Q: What surface does this minibinder cover on its target, a sulfotransferase domain-containing protein from the Bacteroidota/Chlorobiota group?

Target: MLPTFLGIGVNKAGTTWLHNLLASHPHIWMPRRRKEINFFTRHYEKGIDWYRRFFPDSAEASRYQVVGEYTPAYLYDDRCPARIAEIPTVQQFLLSLRNPVERLYSAYGHKVRNRNYRDSFETFLDEHPHQIDRGRYATHLKPYLQQFDREQFLILRFEKLFSDETATRQTIAAFLSIDPKRFPDNTGARRRNATFVPRFQRAFAAAQSVIRMMKKWEMGRVLGLLQRSGLGPFLKRLFGRQGKEEVLPDMASETRTRLAEHYAPEIEELEALTGMDFSIWKRDLPL

Starting binder: MDDKLYTAEQLREWGYTDEQVDAYQLWAKAMAIVGGITPAEFNEFFYYNSDKIMDFQGLSEDDLN

This is the structural model for those sequences.
Amino acid sequence: MLPTFLGIGVNKAGTTWLHNLLASHPHIWMPRRRKEINFFTRHYEKGIDWYRRFFPDSAEASRYQVVGEYTPAYLYDDRCPARIAEIPTVQQFLLSLRNPVERLYSAYGHKVRNRNYRDSFETFLDEHPHQIDRGRYATHLKPYLQQFDREQFLILRFEKLFSDETATRQTIAAFLSIDPKRFPDNTGARRRNATFVPRFQRAFAAAQSVIRMMKKWEMGRVLGLLQRSGLGPFLKRLFGRQGKEEVLPDMASETRTRLAEHYAPEIEELEALTGMDFSIWKRDLPL
Amino acid sequence: MDDKLYTAEQLREWGYTDEQVDAYQLWAKAMAIVGGITPAEFNEFFYYNSDKIMDFQGLSEDDLN
């Protein structure tokens, strides 16, 4: 079987929570082996038979009212609307949007906490212009709206997802034509142990450093020596820092104003394209 | 909770190449040594980060963030 709906964006806007909420419903199929399949982006050349493996077969499919997957990167890649349109089962899209200034600062904070990034937010902006581009929601949504109808999209505001979780569940259920009472009471809560846990991300970064060194030397020999020598605990302290969360300072007001002014035309166009009110993102604009 | 890594046979049945199976095993071992990550914790990380493990060489720094 192929999916009937796709979650398409955006990073840092509660998409892992949305994925886990969807996966908690007994009549929604979400992939069992991985999140973020990346078929219409990174893995498109693997072909449709590779993609089918993530979804139920004909015998199992009757248990589910909807079948989907959530890959936030699908919004940002202009190839995706045409590629998705070739899969006639895909009729519905979920999208969660966040104040683009706050989304951008959240991406910076992730890099500071999890990738040992030490430079300022302003240096981060200079070095990572694609992160600024990811907040251009109207620009990225236009190719989708040329290919698909507005009514095929459920667009959620991140800032409202958690203020009334019952309303969020009812909105999603109405859109997907499923029973909101079948969501378990506590699975809408943020899952912190898999994607937001700094310990896992720091362990990944530390392991990356070790693996890079091993590529210059004989890889198997180095790792075996580390295990036999008892240096593992020492390397754990050196590379894999214990799970302390860093508190980011408030964003400089001048930087916040510049970014708010930068995104203002995008927010206005987004309102025009979607018919939605995003006034909650405009409170920090200068008069 | 199964505190075991996926077997090479399971990963191949899921369509992973031998190189990807080797990468899974290498990353699981490296993260255990430097981060104290158990097999169950690694499989949970893998669920959310499969391309970071199985396709690491093809990822940019932005993909790793």
């Amino acid at each position: 079987m192929l999916p009937t709906f796709l979650g398409i964006g955006v990073n840092k806007a509660g998409t892992t929570w949305l994925h886990n909420l969807l996966a908690s419903h007994p009549h929604i199929w979400m992939p069992r082996r991985r999140k973020e399949i990346n078929f219409f982006t990174r893995h498109y050349e693997k072909g449709i038979d590779w993609y089918r493996r993530f979804f139920p077969d004909s015998a199992e499919a009757s248990r589910y009212q909807v079948v989907g997957e959530y890959t936030p990167a699908y919004l940002y890649d202009d190839r995706c609307p045409a590629r998705i349109a070739e899969i006639p089962t895909v009729q519905q899209f979920l999208l969660s949007l966040r104040n683009p200034v706050e989304r951008l600062y959240s991406a910076y904070g992730h890099k500071v906490r999890n990738r040992n990034y030490r430079d300022s937010f302003e240096t981060f902006l200079d070095e990572h212009p694609h992160q600024i581009d990811r907040g251009r929601y109207a620009t990225h949504l236009k190719p989708y709206l040329q290919q698909f109808d507005r009514e095929q999209f459920l667009i959620l505001r991140f800032e409202k997802l958690f203020s009334d979780e019952t309303a969020t569940r009812q909105t999603i259920a109405a859109f997907l034509s499923i029973d909101p009472k079948r969501f378990p009471d506590n699975t809408g809560a943020r899952r912190r142990n898999a994607t937001f846990v700094p310990r896992f991300q720091r362990a990944f970064a530390a392991a990356q450093s070790v693996i890079r060194m091993m590529k210059k030397w004989e890889m198997g020999r180095v790792l075996g020596l580390l295990q036999r020598s008892g240096l593992g605990p020492f390397l754990k302290r050196l590379f894999g820092r214990q799970g302390k969360e860093e508190v980011l300072p408030d964003m400089a007001s001048e930087t916040r104003t510049r970014l708010a002014e930068h995104y203002a035309p995008e927010i206005e166009e987004l309102e025009a394209l979607t018919g939605m009110d995003f006034s909650i993102w405009k409170r920090d604009l200068p008069l | 909770m199964d505190d075991k890594l996926y077997t090479a046979e399971q990963l191949r049945e899921w369509g992973y190449t031998d190189e990807q199976v080797d990468a899974y095993q290498l990353w699981a071992k490296a993260m255990a040594i430097v981060g104290g990550i158990t097999p169950a914790e690694f499989n949970e990380f893998f669920y959310y980060n499969s391309d970071k493990i199985m396709d690491f060489q093809g990822l940019s720094e932005d993909d790793l963030n």

A: It covers a hydrophobic helical face, including target F200, F204, A207 and I211, and a largely basic patch around target R32 to K35 and R42. Binder helix 2 lies on the first, and helix 3 spans both. Every structure and binding effect described here is computed, not measured.

Q: Each variant is compared with the reference, the best design so far. What does F56H do in binder helix 3?

A: It is predicted to weaken binding. F56 packs against target F204 and Q208, whereas the smaller, more polar histidine only grazes target K215. The binder's tail also loses salt bridges to target R42 and R212. The site probably favors a hydrophobic ring.

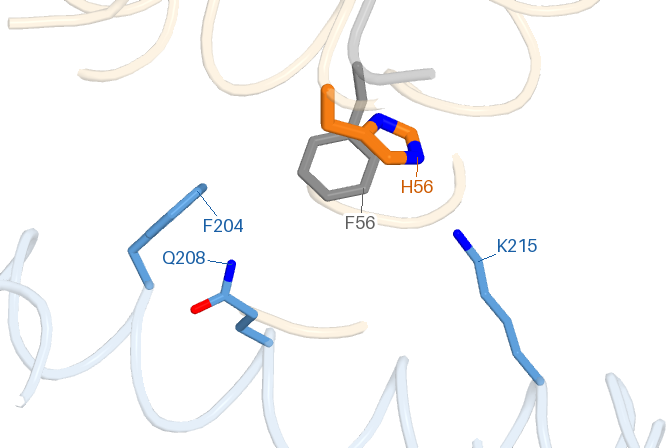
F56H beside target F204, Q208 and K215, with the old side chain gray, the new one orange and target residues blue. Here and below, any dashes link polar atoms that lie close in one sampled model; the text goes by what most predictions agree on, which may be fewer bonds.

Q: What about K52D, in the same helix?

A: Computed binding goes up, and this variant becomes the reference. The lysine rests on target F204, while the aspartate brushes target N114 in a shifted pose. Binder E13 and W14 gain backbone hydrogen bonds to target W50 and R34, respectively, although binder Y47 and Y48 give up some contacts. Reversing the charge may suit this basic surface.

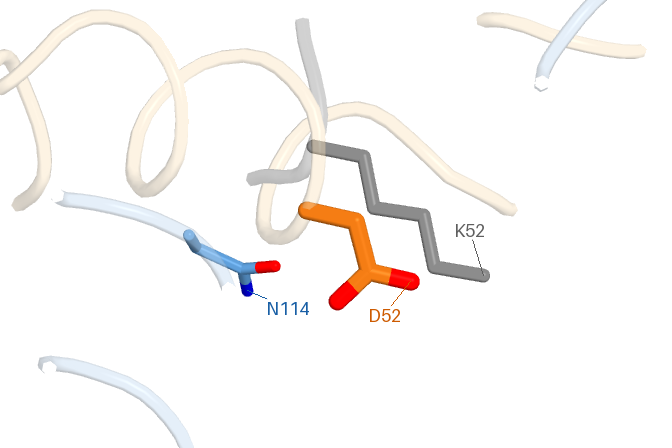
K52D near target N114, with the old binder laid onto the new pose.

Q: And G36Y, in the loop after helix 2?

A: It is predicted to be tolerated, with no clear gain, so the reference stays. Glycine hardly reaches target R199. Tyrosine hydrogen-bonds to it through the backbone and packs on target K236 and F239. However, the pose shifts and binder M31 and F56 lose some packing, which may cancel the benefit.

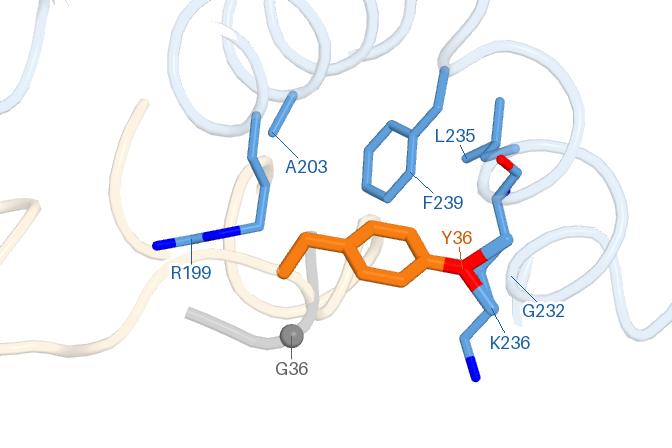
G36Y among target R199, K236 and F239.

Q: How does E44R+D51P fare in helix 3?

A: The pair comes out behind in the prediction. R44 hydrogen-bonds to the backbone of target R191 and R192, where E44 makes only faint contact. Proline gives up D51's hydrogen bond to target T16 and salt bridge to target K35. It could disturb the helix, and arginine adds positive charge beside target arginines, but neither mutation can be blamed alone.

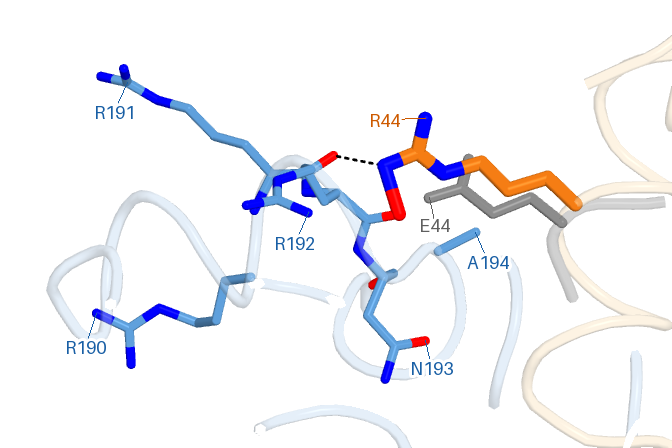
E44R beside target R191, R192 and A194.

Q: What happens with N65D, at the binder's C-terminus?

A: It ranks far worse. Asparagine skims target R42, and aspartate just reaches target N11 and K12. The pose shifts, undoing the E13 and W14 contacts gained with K52D. That rearrangement may matter more than either residue's own slight contacts.

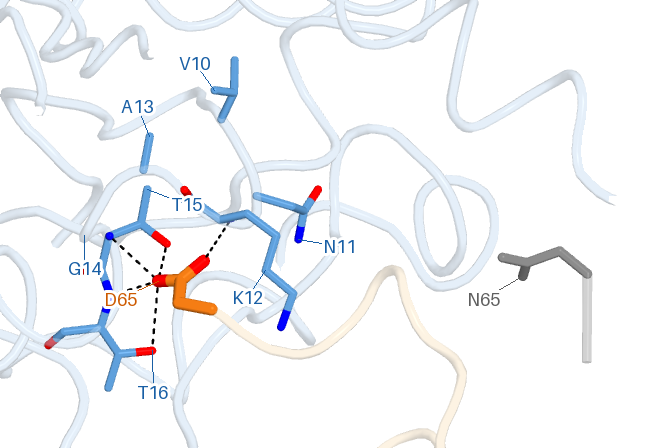
N65D near target N11 and K12, with the old binder laid onto the new pose.

Q: And D2T, at the opposite end?

A: Computed binding goes down. Neither residue holds a steady contact with the target. Elsewhere, binder F45 gains packing on target T195 and binder Y47 loses it on target P31, which does not readily explain the drop.

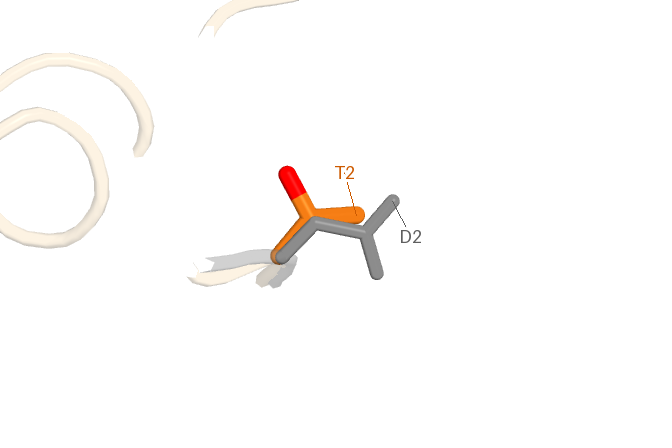
D2T, with the old binder laid onto the new pose and no target residue close enough to draw.

Q: What does L26I do in helix 2?

A: It ranks about level with the reference and is not kept. Leucine packs on target I211 and M214, and isoleucine on I211 and M219. This greasy patch seems to accept either shape.

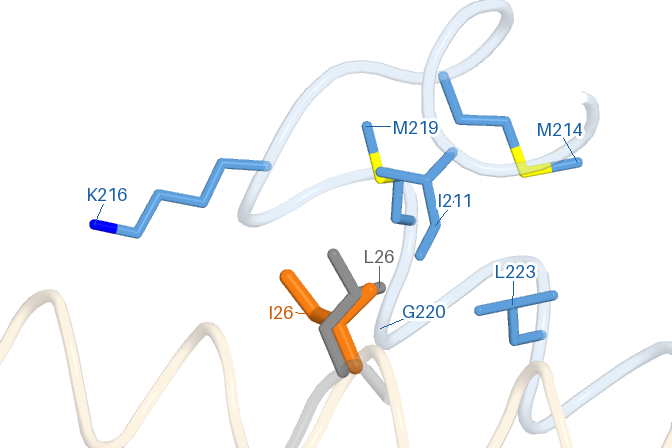
L26I against target I211, M214 and M219.

Q: What about D51S+Q57M, both in helix 3?

A: Together they are predicted to strengthen binding, and both carry forward. Serine has no steady target contact, so it loses D51's bonds to target T16 and K35 but also removes a negative charge near target E36. Methionine packs against target K215, which glutamine scarcely touches, plausibly using the lysine's hydrocarbon stem. The credit cannot be divided between them.

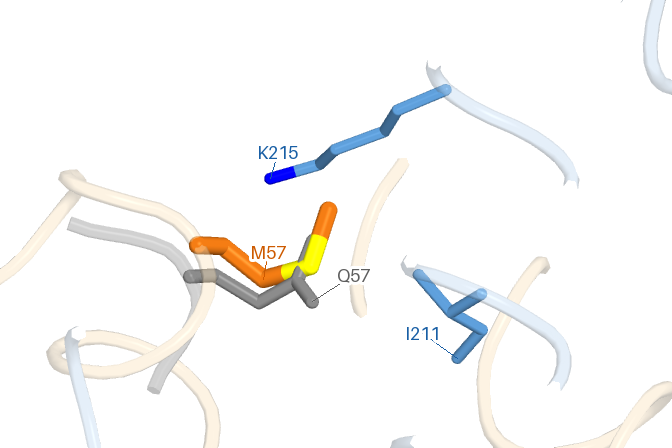
Q57M beside target I211 and K215.

Q: How does L64Y do in the binder's tail?

A: Computed binding is essentially unchanged, so leucine stays. It packs on target R42, whereas tyrosine lies against target H130 and R134. Binder E61 loses its salt bridge to R42 while gaining hydrogen bonds to target N38 and H43. The tail appears to trade one arrangement for a comparable one.

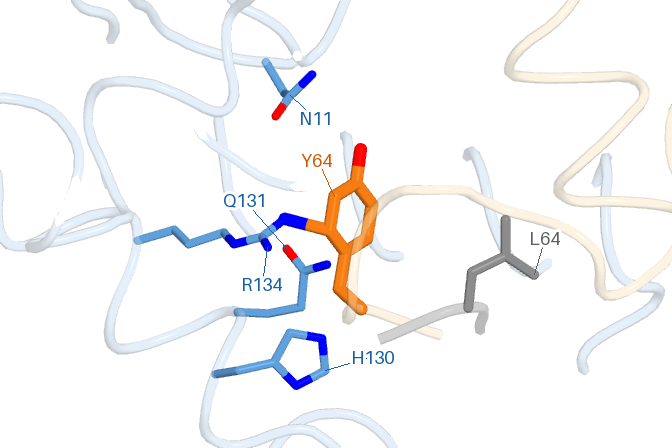
L64Y near target H130 and R134, with the old binder laid onto the new pose.

Q: And Y48W, in helix 3?

A: This variant comes out ahead in the prediction and becomes the reference. Tyrosine packs on target N20, and tryptophan extends that contact to target H19, K35 and A194. The broader ring probably fills the site better, outweighing a lost backbone hydrogen bond from binder G15 to target H43.

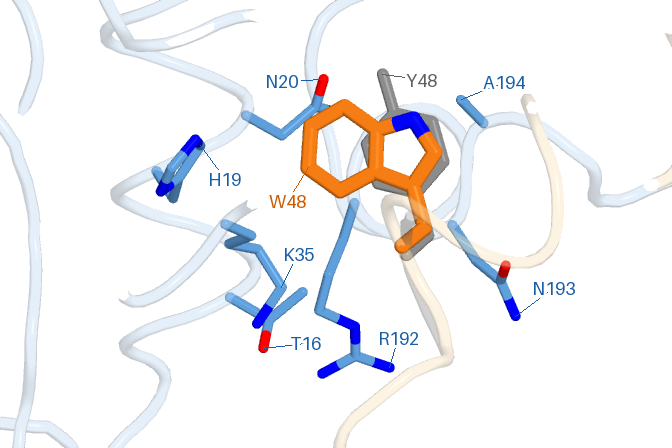
Y48W among target H19, N20, K35 and A194.

Q: What comes of K29Q+E61R, in helix 2 and the tail?

A: The combination is predicted to be damaging. K29 packs on target L223, and glutamine keeps only a glancing contact. E61 forms a salt bridge with target R34, hydrogen-bonds to target H43 and packs on target R42, while arginine merely grazes R42. A positive charge in that basic patch is a plausible cause, though the lost K29 packing may contribute.

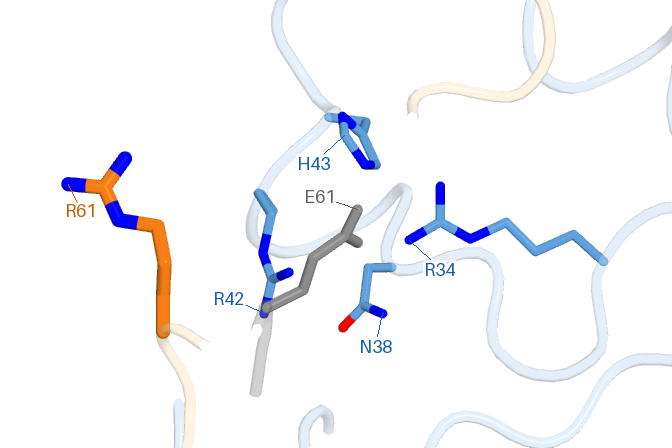
E61R near target R34, R42 and H43.

Q: What about E41N, early in helix 3?

A: It is predicted to be neutral, and the reference stands. Asparagine keeps the glutamate's packing on target F200 but loses its salt bridge to target R199. That bridge may be worth little, as is common at exposed sites.

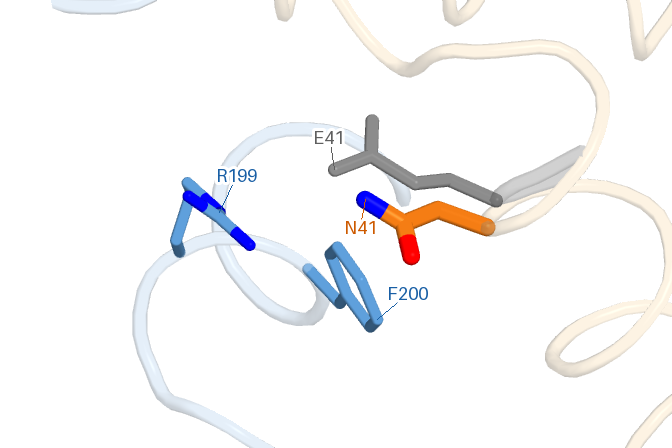
E41N beside target R199 and F200.

Q: How does F56P compare?

A: It falls far behind in the prediction. In this reference, F56 packs against target N114, Q208, I211 and R212. Proline only brushes target N114, R115 and Q208, and binder W48 loses its packing on target K35. As with histidine, losing the phenyl ring probably hurts, and proline may also distort the helix.

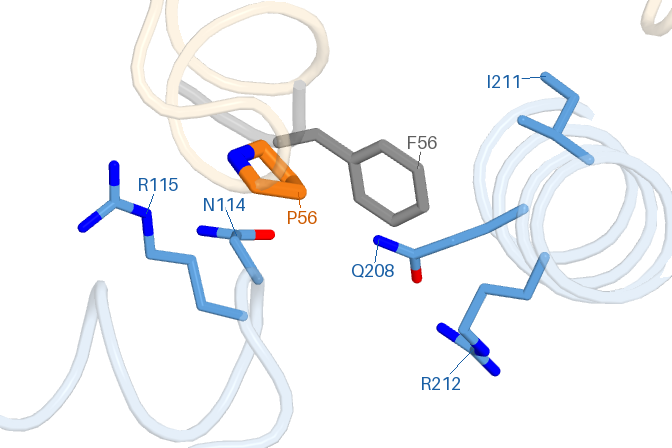
F56P among target N114, Q208, I211 and R212.

Q: And E41I?

A: Computed binding hardly moves, so glutamate stays. Isoleucine has no steady target contact, giving up both the salt bridge to R199 and the packing on F200. Together with E41N, this suggests that position 41 contributes little.

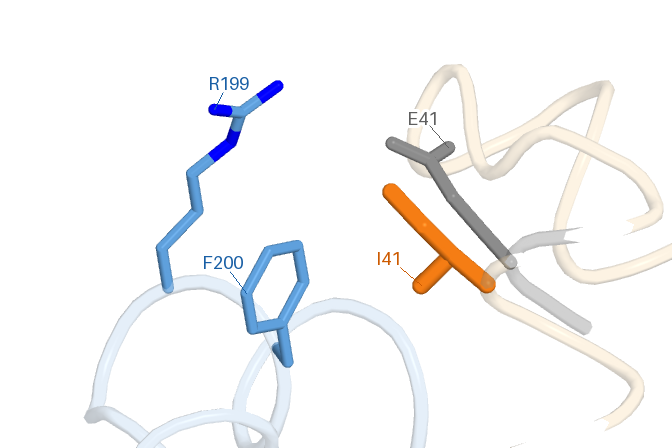
E41I near target R199 and F200.

Q: What does D2E+S51D do?

A: The pair ranks about the same as the reference and is not adopted. Position 2 has no steady target contact with either acid. S51 just touches target E36, while aspartate restores the salt bridge to target K35 along with the like charge near E36, effects that may offset each other. This hints that Q57M drove the earlier predicted gain, but D2E and Y48W cloud the comparison.

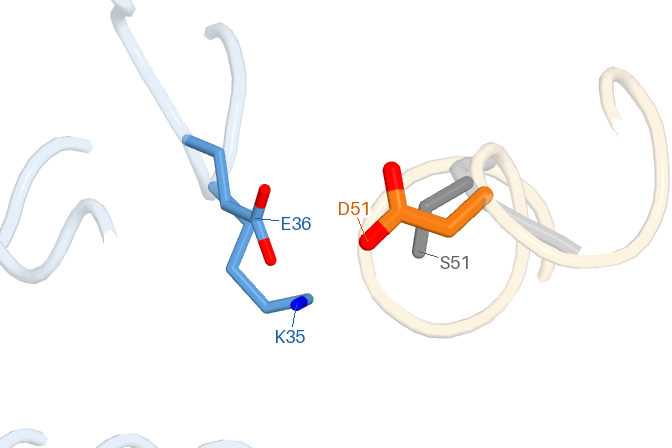
S51D beside target K35 and E36.

Q: Which design is best overall?

A: The one carrying Y48W+D51S+K52D+Q57M. It ranks far better than the start, and its interface is predicted with confidence.

Final binder: MDDKLYTAEQLREWGYTDEQVDAYQLWAKAMAIVGGITPAEFNEFFYWNSSDIMDFMGLSEDDLN

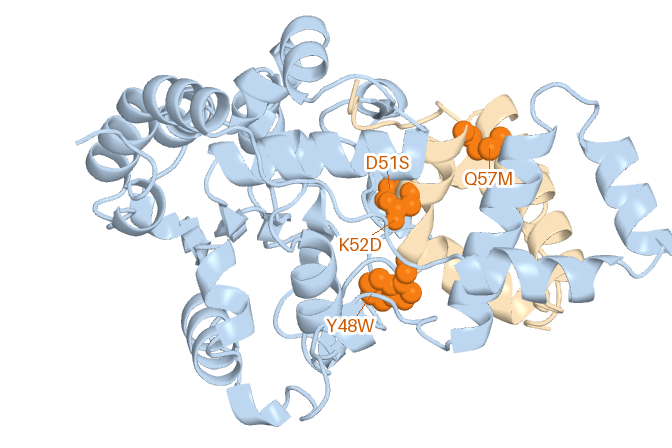
The final complex, with the target pale blue, the binder pale orange and side chains that differ from the start as orange spheres.

Q: What does this target want from a binder?

A: The predictions favor hydrophobic coverage of the target face from F200 to L223. Binder W27, M31, I33, V34, I37 and F45 supply much of it, although no variant tests them, and position 26 accepts leucine or isoleucine. They also favor phenylalanine at binder position 56 and tryptophan at 48, with Y47 and W14 lying against the target's basic loop.

Aspartate is preferred over lysine at binder position 52. Less certainly, since the evidence comes from paired mutations, so are methionine at 57 and glutamate at 61. Positions 36, 41 and 64 tolerate the replacements tried, and a new contact or lost salt bridge there changes the prediction little.

The predictions argue against histidine or proline at 56 and against E44R+D51P and K29Q+E61R, which both bring arginine toward target arginines. Even the binder's ends need care, since D2T and N65D lower computed binding at positions that make little or no contact.